Reading nanobody mutations against a DUF4926 protein

The target is a DUF4926 domain-containing protein from Cyanobacteriota: MSRVSDRPQTAVPSACHIQLAEVMELNDPNQAWQVRSGTVVLCRIVDGVQQCFFTAHAGEVIFGVPTQDSELVAIAIEPATITAIS

The starting nanobody, numbered sequentially rather than by an antibody scheme: EVQLVESGGGLVQPGGSLRLSCAASGFKFPLHGMSWVRQAPGKGLEWIGRILSRGTLSYNPSLKSLVTISRDNSKNTLYLQMNSLRAEDTATYYCAKRNYRYDVETLILTASNYWGQGTTVTVSS

Here is the predicted structure of the unmutated complex.
């Protein structure tokens, strides 16, 4: 196991606490999250127009997608906790 | 509040190397993609590249051989390594992120670009 003090760190936290109205990016296809508590809404922005299309509750999984023609984000509509899935 | 502070610019001779840093605060840096852009005197913005939260990289093809983007999520810091610098690389270099705002009363989500103050690199003999 190597020392990590001077190497670049790309690890994301295993758990995140997301406050009301906080927005997180879902643009990395190598990252998925499970909602542990609270509620997030998934929204897509295409040419500046938002479309919110899914509400994820505790127990549900949300996935990152590649960023090409749109932005995908999750928005906490109540305080939420999400955990990273490998 | 979001803050991005670039550093490491200065005068460098042609053929030289320079590493720029961007210190980030006021947001969950490890969860956000980050970009480098530059602006040469009298010219428009030129996108250099982007690094996603897990380290996935994309580069402007015309600059790919000159630059390396990396990040240290434990230090909330973004880096730009530049090698074999030329006079045309003289520019102000900015780190950048997408800023999102969601208004719970209007249900409006807005997105905009946020840049730091920049750090100036001058490539000259």
């Amino acid at each position: 196991m190597s020392r990590v003090s001077d190497r670049p760190q790309t690890a994301v936290p295993s758990a995140c606490h997301i406050q009301l109205a906080e927005v997180m990016e879902l643009n990395d296809p190598n990252q998925a999250w499970q909602v542990r508590s609270g509620t997030v809404v998934l929204c897509r922005i295409v040419d500046g127009v938002q479309q919110c299309f899914f509400t994820a509750h505790a127990g549900e999984v949300i996935f990152g997608v590649p960023t090409q023609d749109s932005e995908l984000v999750a928005i906490a509509i109540e305080p939420a906790t999400i955990t990273a899935i490998s | 509040e979001v803050q991005l502070v670039e550093s490491g610019g200065g005068l460098v001779q042609p053929g030289g190397s320079l590493r720029l840093s961007c210190a980030a605060s006021g947001f969950k840096f490890p969860l956000h993609g980050m970009s480098w852009v530059r602006q040469a005197p009298g010219k428009g913005l030129e996108w250099i590249g982007r690094i996603l939260s897990r380290g996935t990289l994309s580069y402007n093809p015309s600059l790919k051989s000159l630059v390396t983007i990396s990040r240290d999520n434990s230090k909330n810091t973004l880096y730009l390594q530049m090698n074999s610098l030329r006079a045309e690389d003289t520019a102000t270099y900015y780190c950048a992120k997408r800023n999102y705002r969601y208004d719970v009363e209007t249900l409006i989500l807005t997105a905009s670009n946020y840049w730091g103050q920049g750090t100036t690199v001058t490539v000259s003999s």

All structures and mutation effects described here come from computer prediction, not from measurement.

The binder's S53, in CDR2, only grazes target T10, V12 and D28. What does S53T do?

Prediction: It is expected to help, and this design becomes the current lead. Threonine stays marginal, but binder L31 gains contact with target M24 and a backbone hydrogen bond to E25, while losing C16. Binder H32 lets go of target E25. The benefit may therefore be indirect.

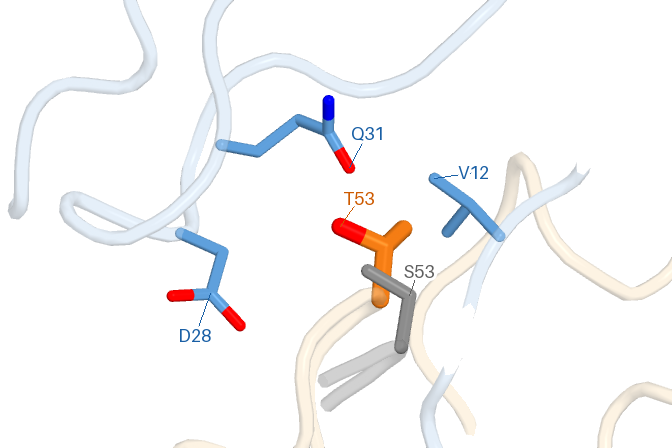
S53T beside target V12, D28 and Q31, with the old side chain gray, the new one orange and target residues blue. Only one of the repeated predictions is pictured each time, with dashes for its possible hydrogen bonds; the description keeps to bonds found in a majority of the models.

Binder L52 rests against target loop residues N27 and D28. How does L52R fare?

Prediction: Little should change, and leucine stays. Arginine keeps both contacts and hydrogen bonds to the backbone of target N27 and T67, gains perhaps offset by the cost of ordering a flexible side chain.

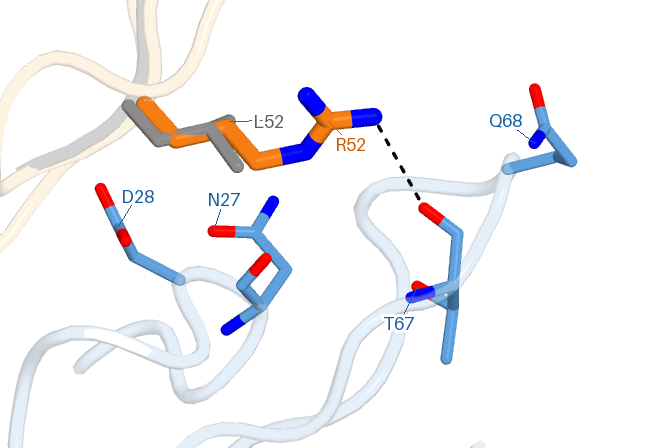
L52R with target N27, D28, T67 and Q68.

In CDR3, R98 forms a salt bridge with E71 on a target strand. What follows from R98S?

Prediction: This is expected to hurt badly. Serine merely brushes target E25, and binder Y100 loses its packing against E71. Binder R50 pairs with E71 instead, apparently a poor substitute.

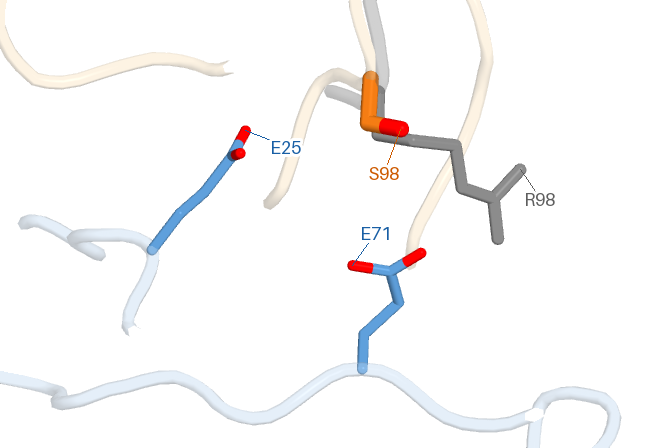
R98S near target E25 and E71.

In CDR1, K28 makes a salt bridge with target E22 and bonds to the H17 backbone, while P30 lies against target V12 and P13. What about K28T with P30Q?

Prediction: The pair is expected to help, and both enter the current lead. T28 hydrogen bonds to target E22, Q30 skims target C16 and W33, and binder L31 regains C16. Framework contacts with target Q9 and T10 are lost. Neither mutation can be credited alone.

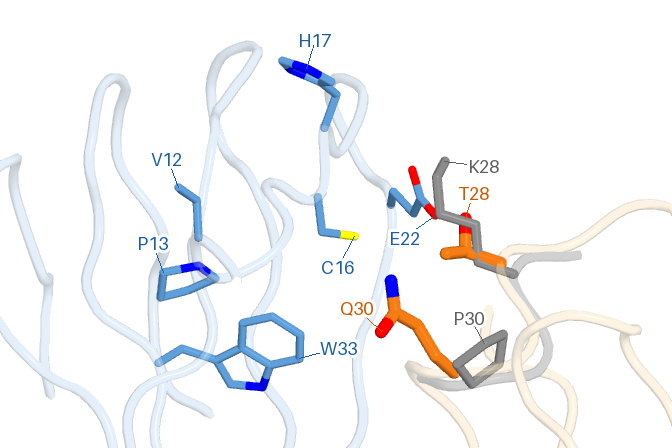
K28T and P30Q with target V12, P13, C16, H17, E22 and W33.

The backbone of binder T53 now bonds to target D28. Y100, in CDR3, nestles among target V23, E25, I45, E71 and V73, hydrogen bonding to E71. What if T53Y and Y100V come together?

Prediction: They are expected to hurt severely, and the binder cannot be placed reliably. Valine may be too short for the tyrosine's site, though the bulk at 53 could also contribute.

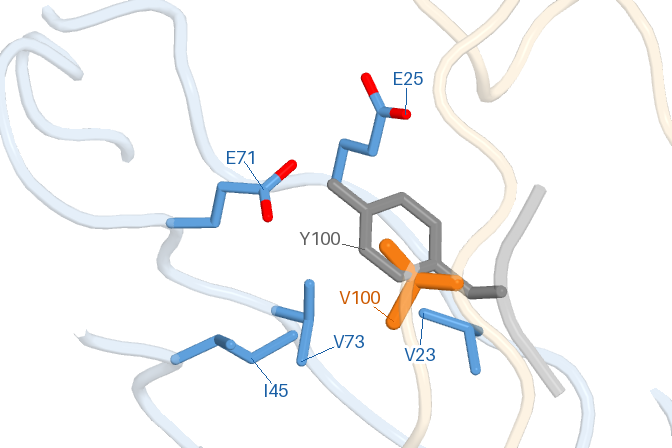
Y100V among target V23, E25, I45, E71 and V73.

L31, in CDR1, touches target C16, M24 and W33 and shares a backbone hydrogen bond with E25. How does L31H compare?

Prediction: Histidine is expected to hurt. It adds a hydrogen bond to target E22 but loses W33, suggesting that this patch prefers a nonpolar partner.

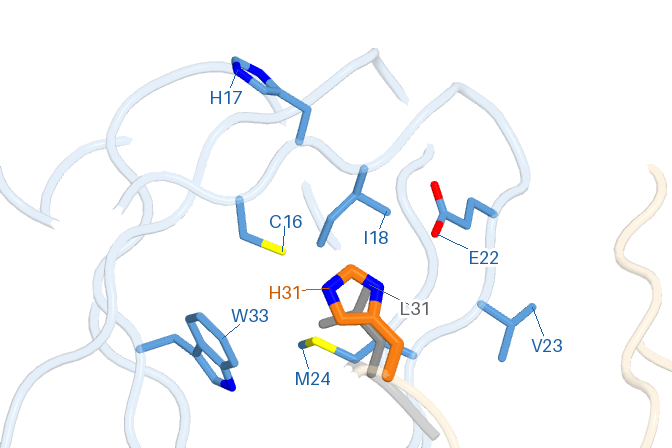
L31H near target C16, E22, M24 and W33.

What does R98H do at the binder's salt bridge to target E71?

Prediction: It is expected to hurt greatly. Histidine hydrogen bonds to E71, but binder Y100 no longer packs against that glutamate. A shorter, mostly neutral side chain probably cannot match arginine's reach and charge.

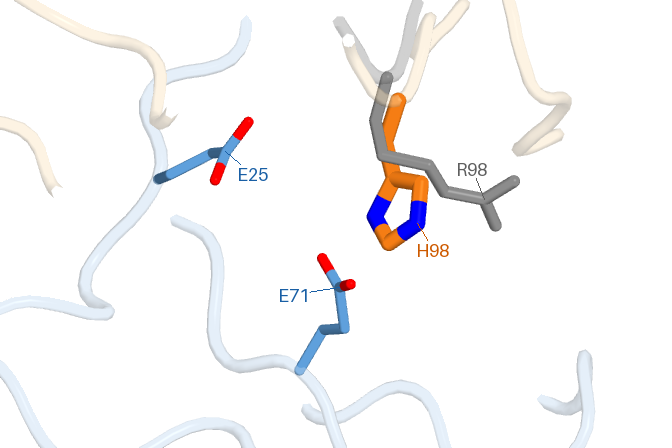
R98H with target E25 and E71.

Binder L31 covers the target patch around M24 and W33, and Y100 the one around V23 and V73. What comes of L31R plus Y100M?

Prediction: Together they are expected to hurt sharply, leaving no trustworthy model of the complex. A charge in a nonpolar patch and the loss of an aromatic ring are both plausible causes.

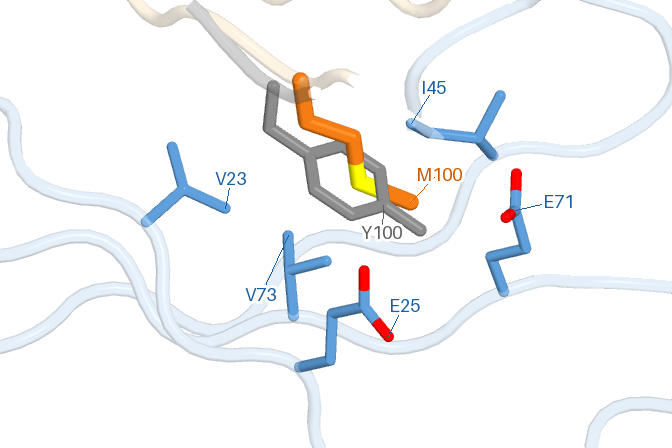
Y100M beside target V23, E25, I45, E71 and V73.

R54, in CDR2, lies along target D28, N30 and Q31, its backbone bonded to D28. What happens when R54G removes the side chain?

Prediction: The mutation is expected to help and joins the current lead. Only the backbone bond remains, so contacts do not explain the gain. Glycine may let the loop turn more easily.

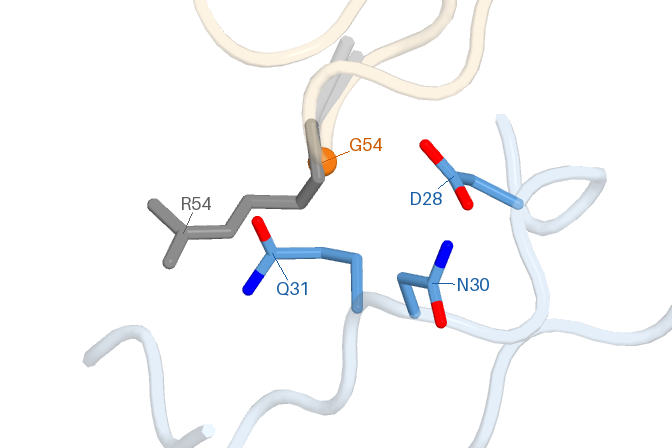
R54G with target D28, N30 and Q31.

Binder Q30 grazes target C16 and W33, and G54 holds target D28 through its backbone. Where does Q30L with G54R leave the design?

Prediction: About level, so neither is kept. Leucine settles against target W33, and arginine recovers its former contacts. Since glycine alone is favored at 54, leucine may be offsetting the arginine's cost.

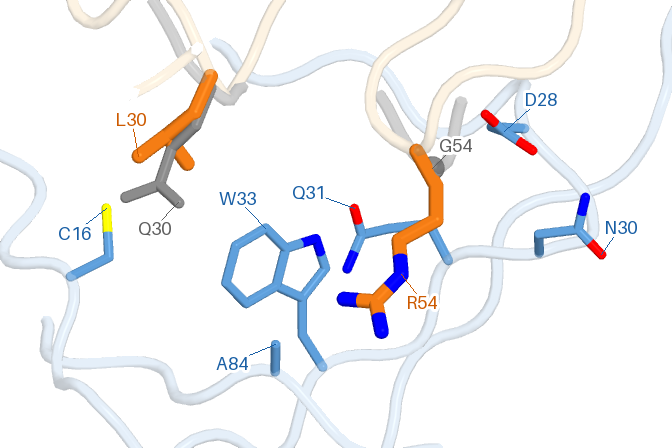
Q30L and G54R near target C16, D28, N30, Q31 and W33.

Binder T28 hydrogen bonds to target E22, and L52 leans on target D28. What is the effect of T28K with L52G?

Prediction: No real difference is expected, and the current lead stands. Lysine restores the E22 salt bridge, glycine nearly loses D28, and binder R50 reaches target E25 and N27. Gains and losses may cancel.

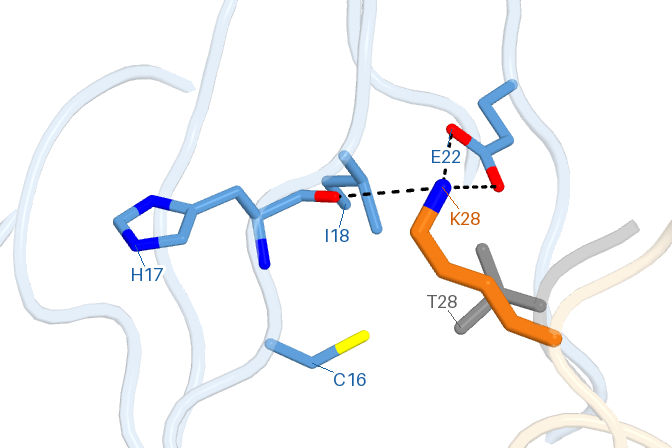
T28K beside target C16, H17, I18 and E22.

Binder Q30 sits at the fringe of target C16 and W33. What does Q30I bring?

Prediction: The result should be much the same, so glutamine remains. Isoleucine makes fuller contact with both residues, but packing at this edge seems to count for little.

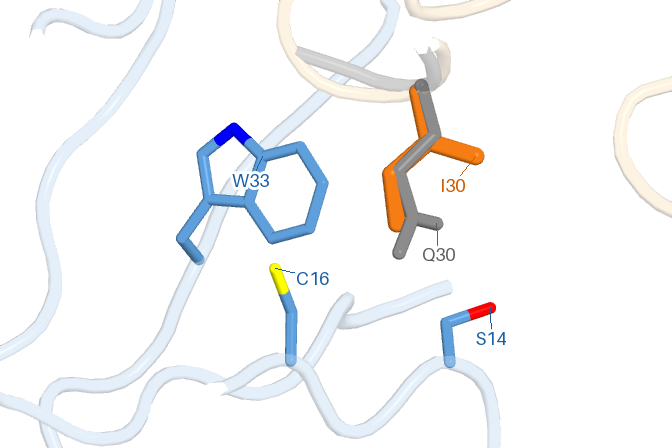
Q30I with target S14, C16 and W33.

Binder L31 meets target C16, M24 and W33, while L107 in CDR3 bonds through its backbone to target Q50. How do L31F and L107G fare together?

Prediction: They look neutral and are not carried forward. Phenylalanine keeps leucine's contacts and adds target I18, E22 and I82, while glycine preserves the Q50 bond. Both may be tolerated, or their effects may balance.

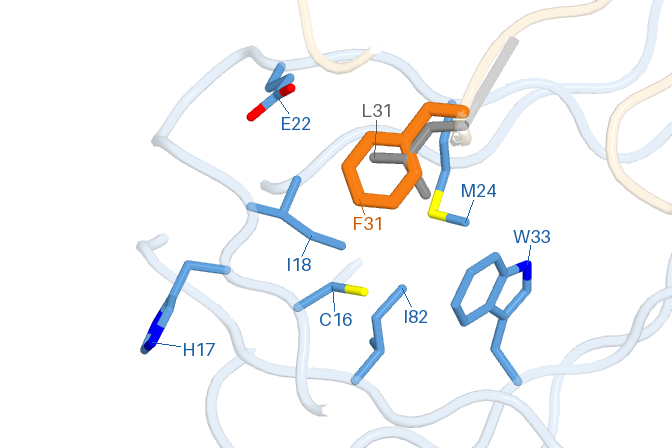
L31F among target C16, I18, E22, M24, W33 and I82.

G33, in CDR1, uses its backbone to hydrogen bond to target E25. What if G33N gives it a side chain?

Prediction: It is expected neither to help nor to hurt, and glycine stays. Asparagine adds hydrogen bonds to target E25 and N27, which may only replace bonds those groups make with water.

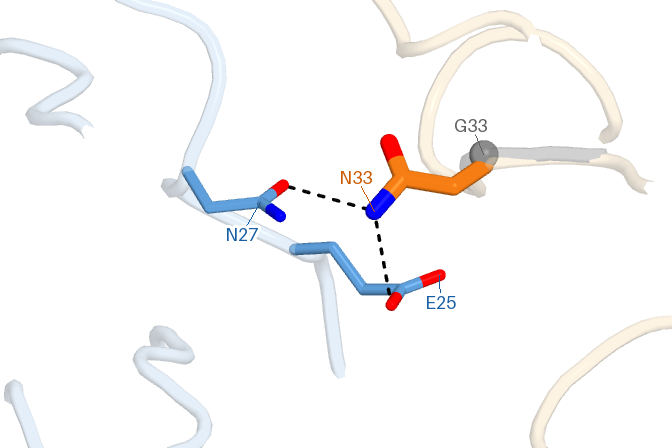
G33N beside target E25 and N27.

L109, in CDR3, fits against target I45 and I75, with a backbone hydrogen bond to Q50. What does L109F do?

Prediction: This one is expected to hurt. The ring reaches target V73, but the Q50 bond disappears and binder V104 loses target A21. The extra bulk probably displaces the loop.

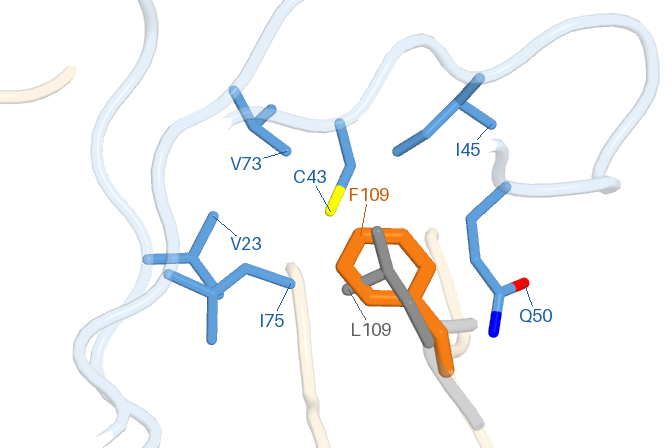
L109F near target I45, Q50, V73 and I75.

Binder Y100 lays its ring across the target's strands and hydrogen bonds to target E71. How much does Y100F matter?

Prediction: Hardly at all, and tyrosine is retained. Phenylalanine loses the hydrogen bond but keeps all the packing, which suggests that the ring does most of the work.

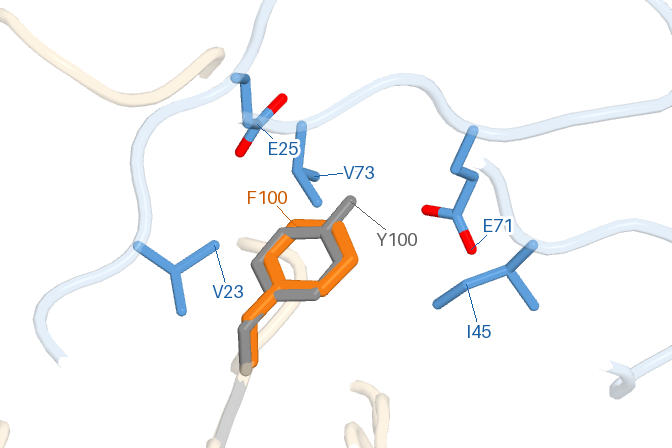
Y100F with target V23, E25, I45, E71 and V73.

The backbone of G55, in CDR2, hydrogen bonds to target D28. What about G55S?

Prediction: No appreciable effect is expected, leaving the current lead in place. Serine makes the same backbone bond and adds no contact.

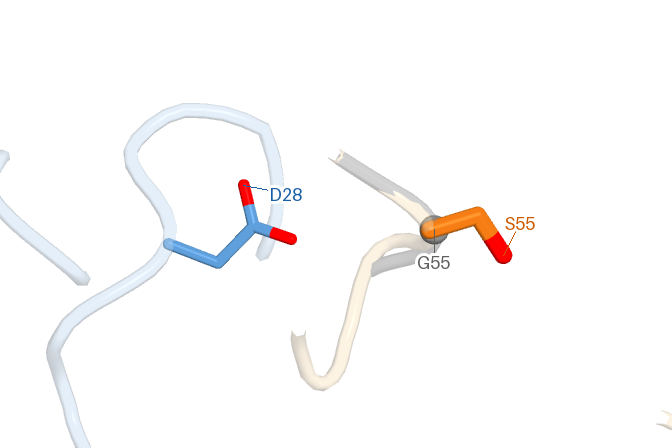
G55S next to target D28.

Binder R98 pairs its charge with target E71. How does the aromatic replacement R98Y compare?

Prediction: Tyrosine is expected to hurt a great deal. It scarcely reaches target E25 and E71, and binder Y100 loses its packing against E71. As with serine and histidine, the missing charge pair at 98 is the likely cause.

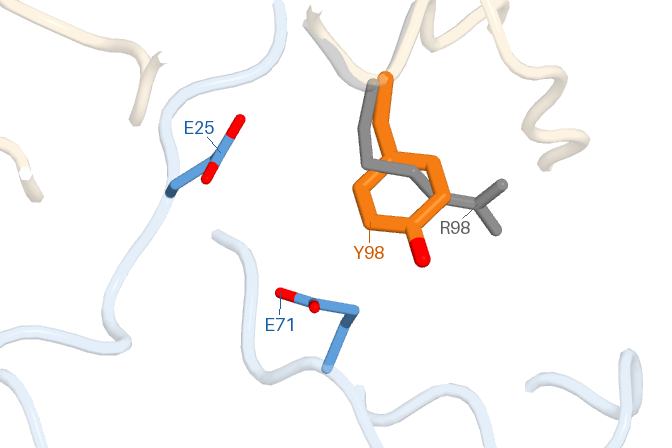
R98Y near target E25 and E71.

Binder R98 and Y100 both engage target E71, and Y100 also covers the nearby nonpolar residues. What results from R98Y with Y100G?

Prediction: The combination is expected to hurt heavily, and no dependable bound arrangement emerges. Removing the charge at 98 and the ring at 100 likely dismantles the core of the interface, although R98Y is very damaging even alone.

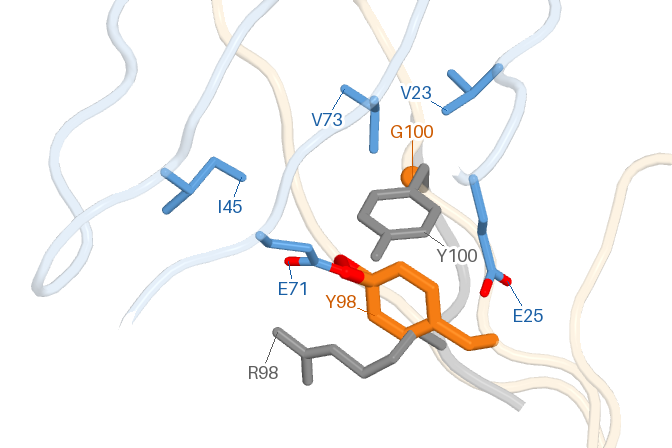
R98Y and Y100G with target V23, E25, I45, E71 and V73.

The best design overall carries K28T, P30Q, S53T and R54G, and is predicted to be a far better binder than the start: EVQLVESGGGLVQPGGSLRLSCAASGFTFQLHGMSWVRQAPGKGLEWIGRILTGGTLSYNPSLKSLVTISRDNSKNTLYLQMNSLRAEDTATYYCAKRNYRYDVETLILTASNYWGQGTTVTVSS

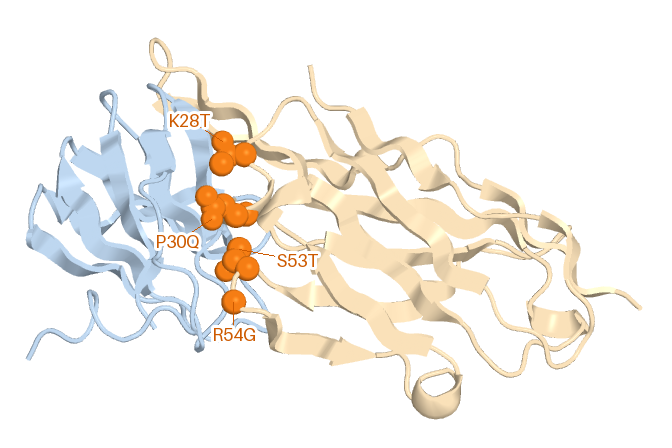
The final complex, with the target pale blue, the binder pale orange and side chains that differ from the start as orange spheres.

Against this target, the predictions favor a CDR3 with arginine at 98 to pair with target E71, and tyrosine or phenylalanine at 100 to cover target V23, I45 and V73. Leucine at 109 suits target I45 and I75 while preserving the backbone bond to Q50. In CDR1, they favor a nonpolar residue at 31 against target C16, M24 and W33, with T28 and Q30 preferred as a pair over the starting residues. CDR2 holds target D28 largely through its backbone, and does well with threonine at 53 and glycine at 54.

The predictions argue against replacing R98, putting a polar residue at 31 or enlarging L109 to phenylalanine. Dropping the ring at 100 also looks risky, though it appears only alongside other mutations. Extra contacts from binder positions 30, 33 and 52 bring no clear predicted gain on their own.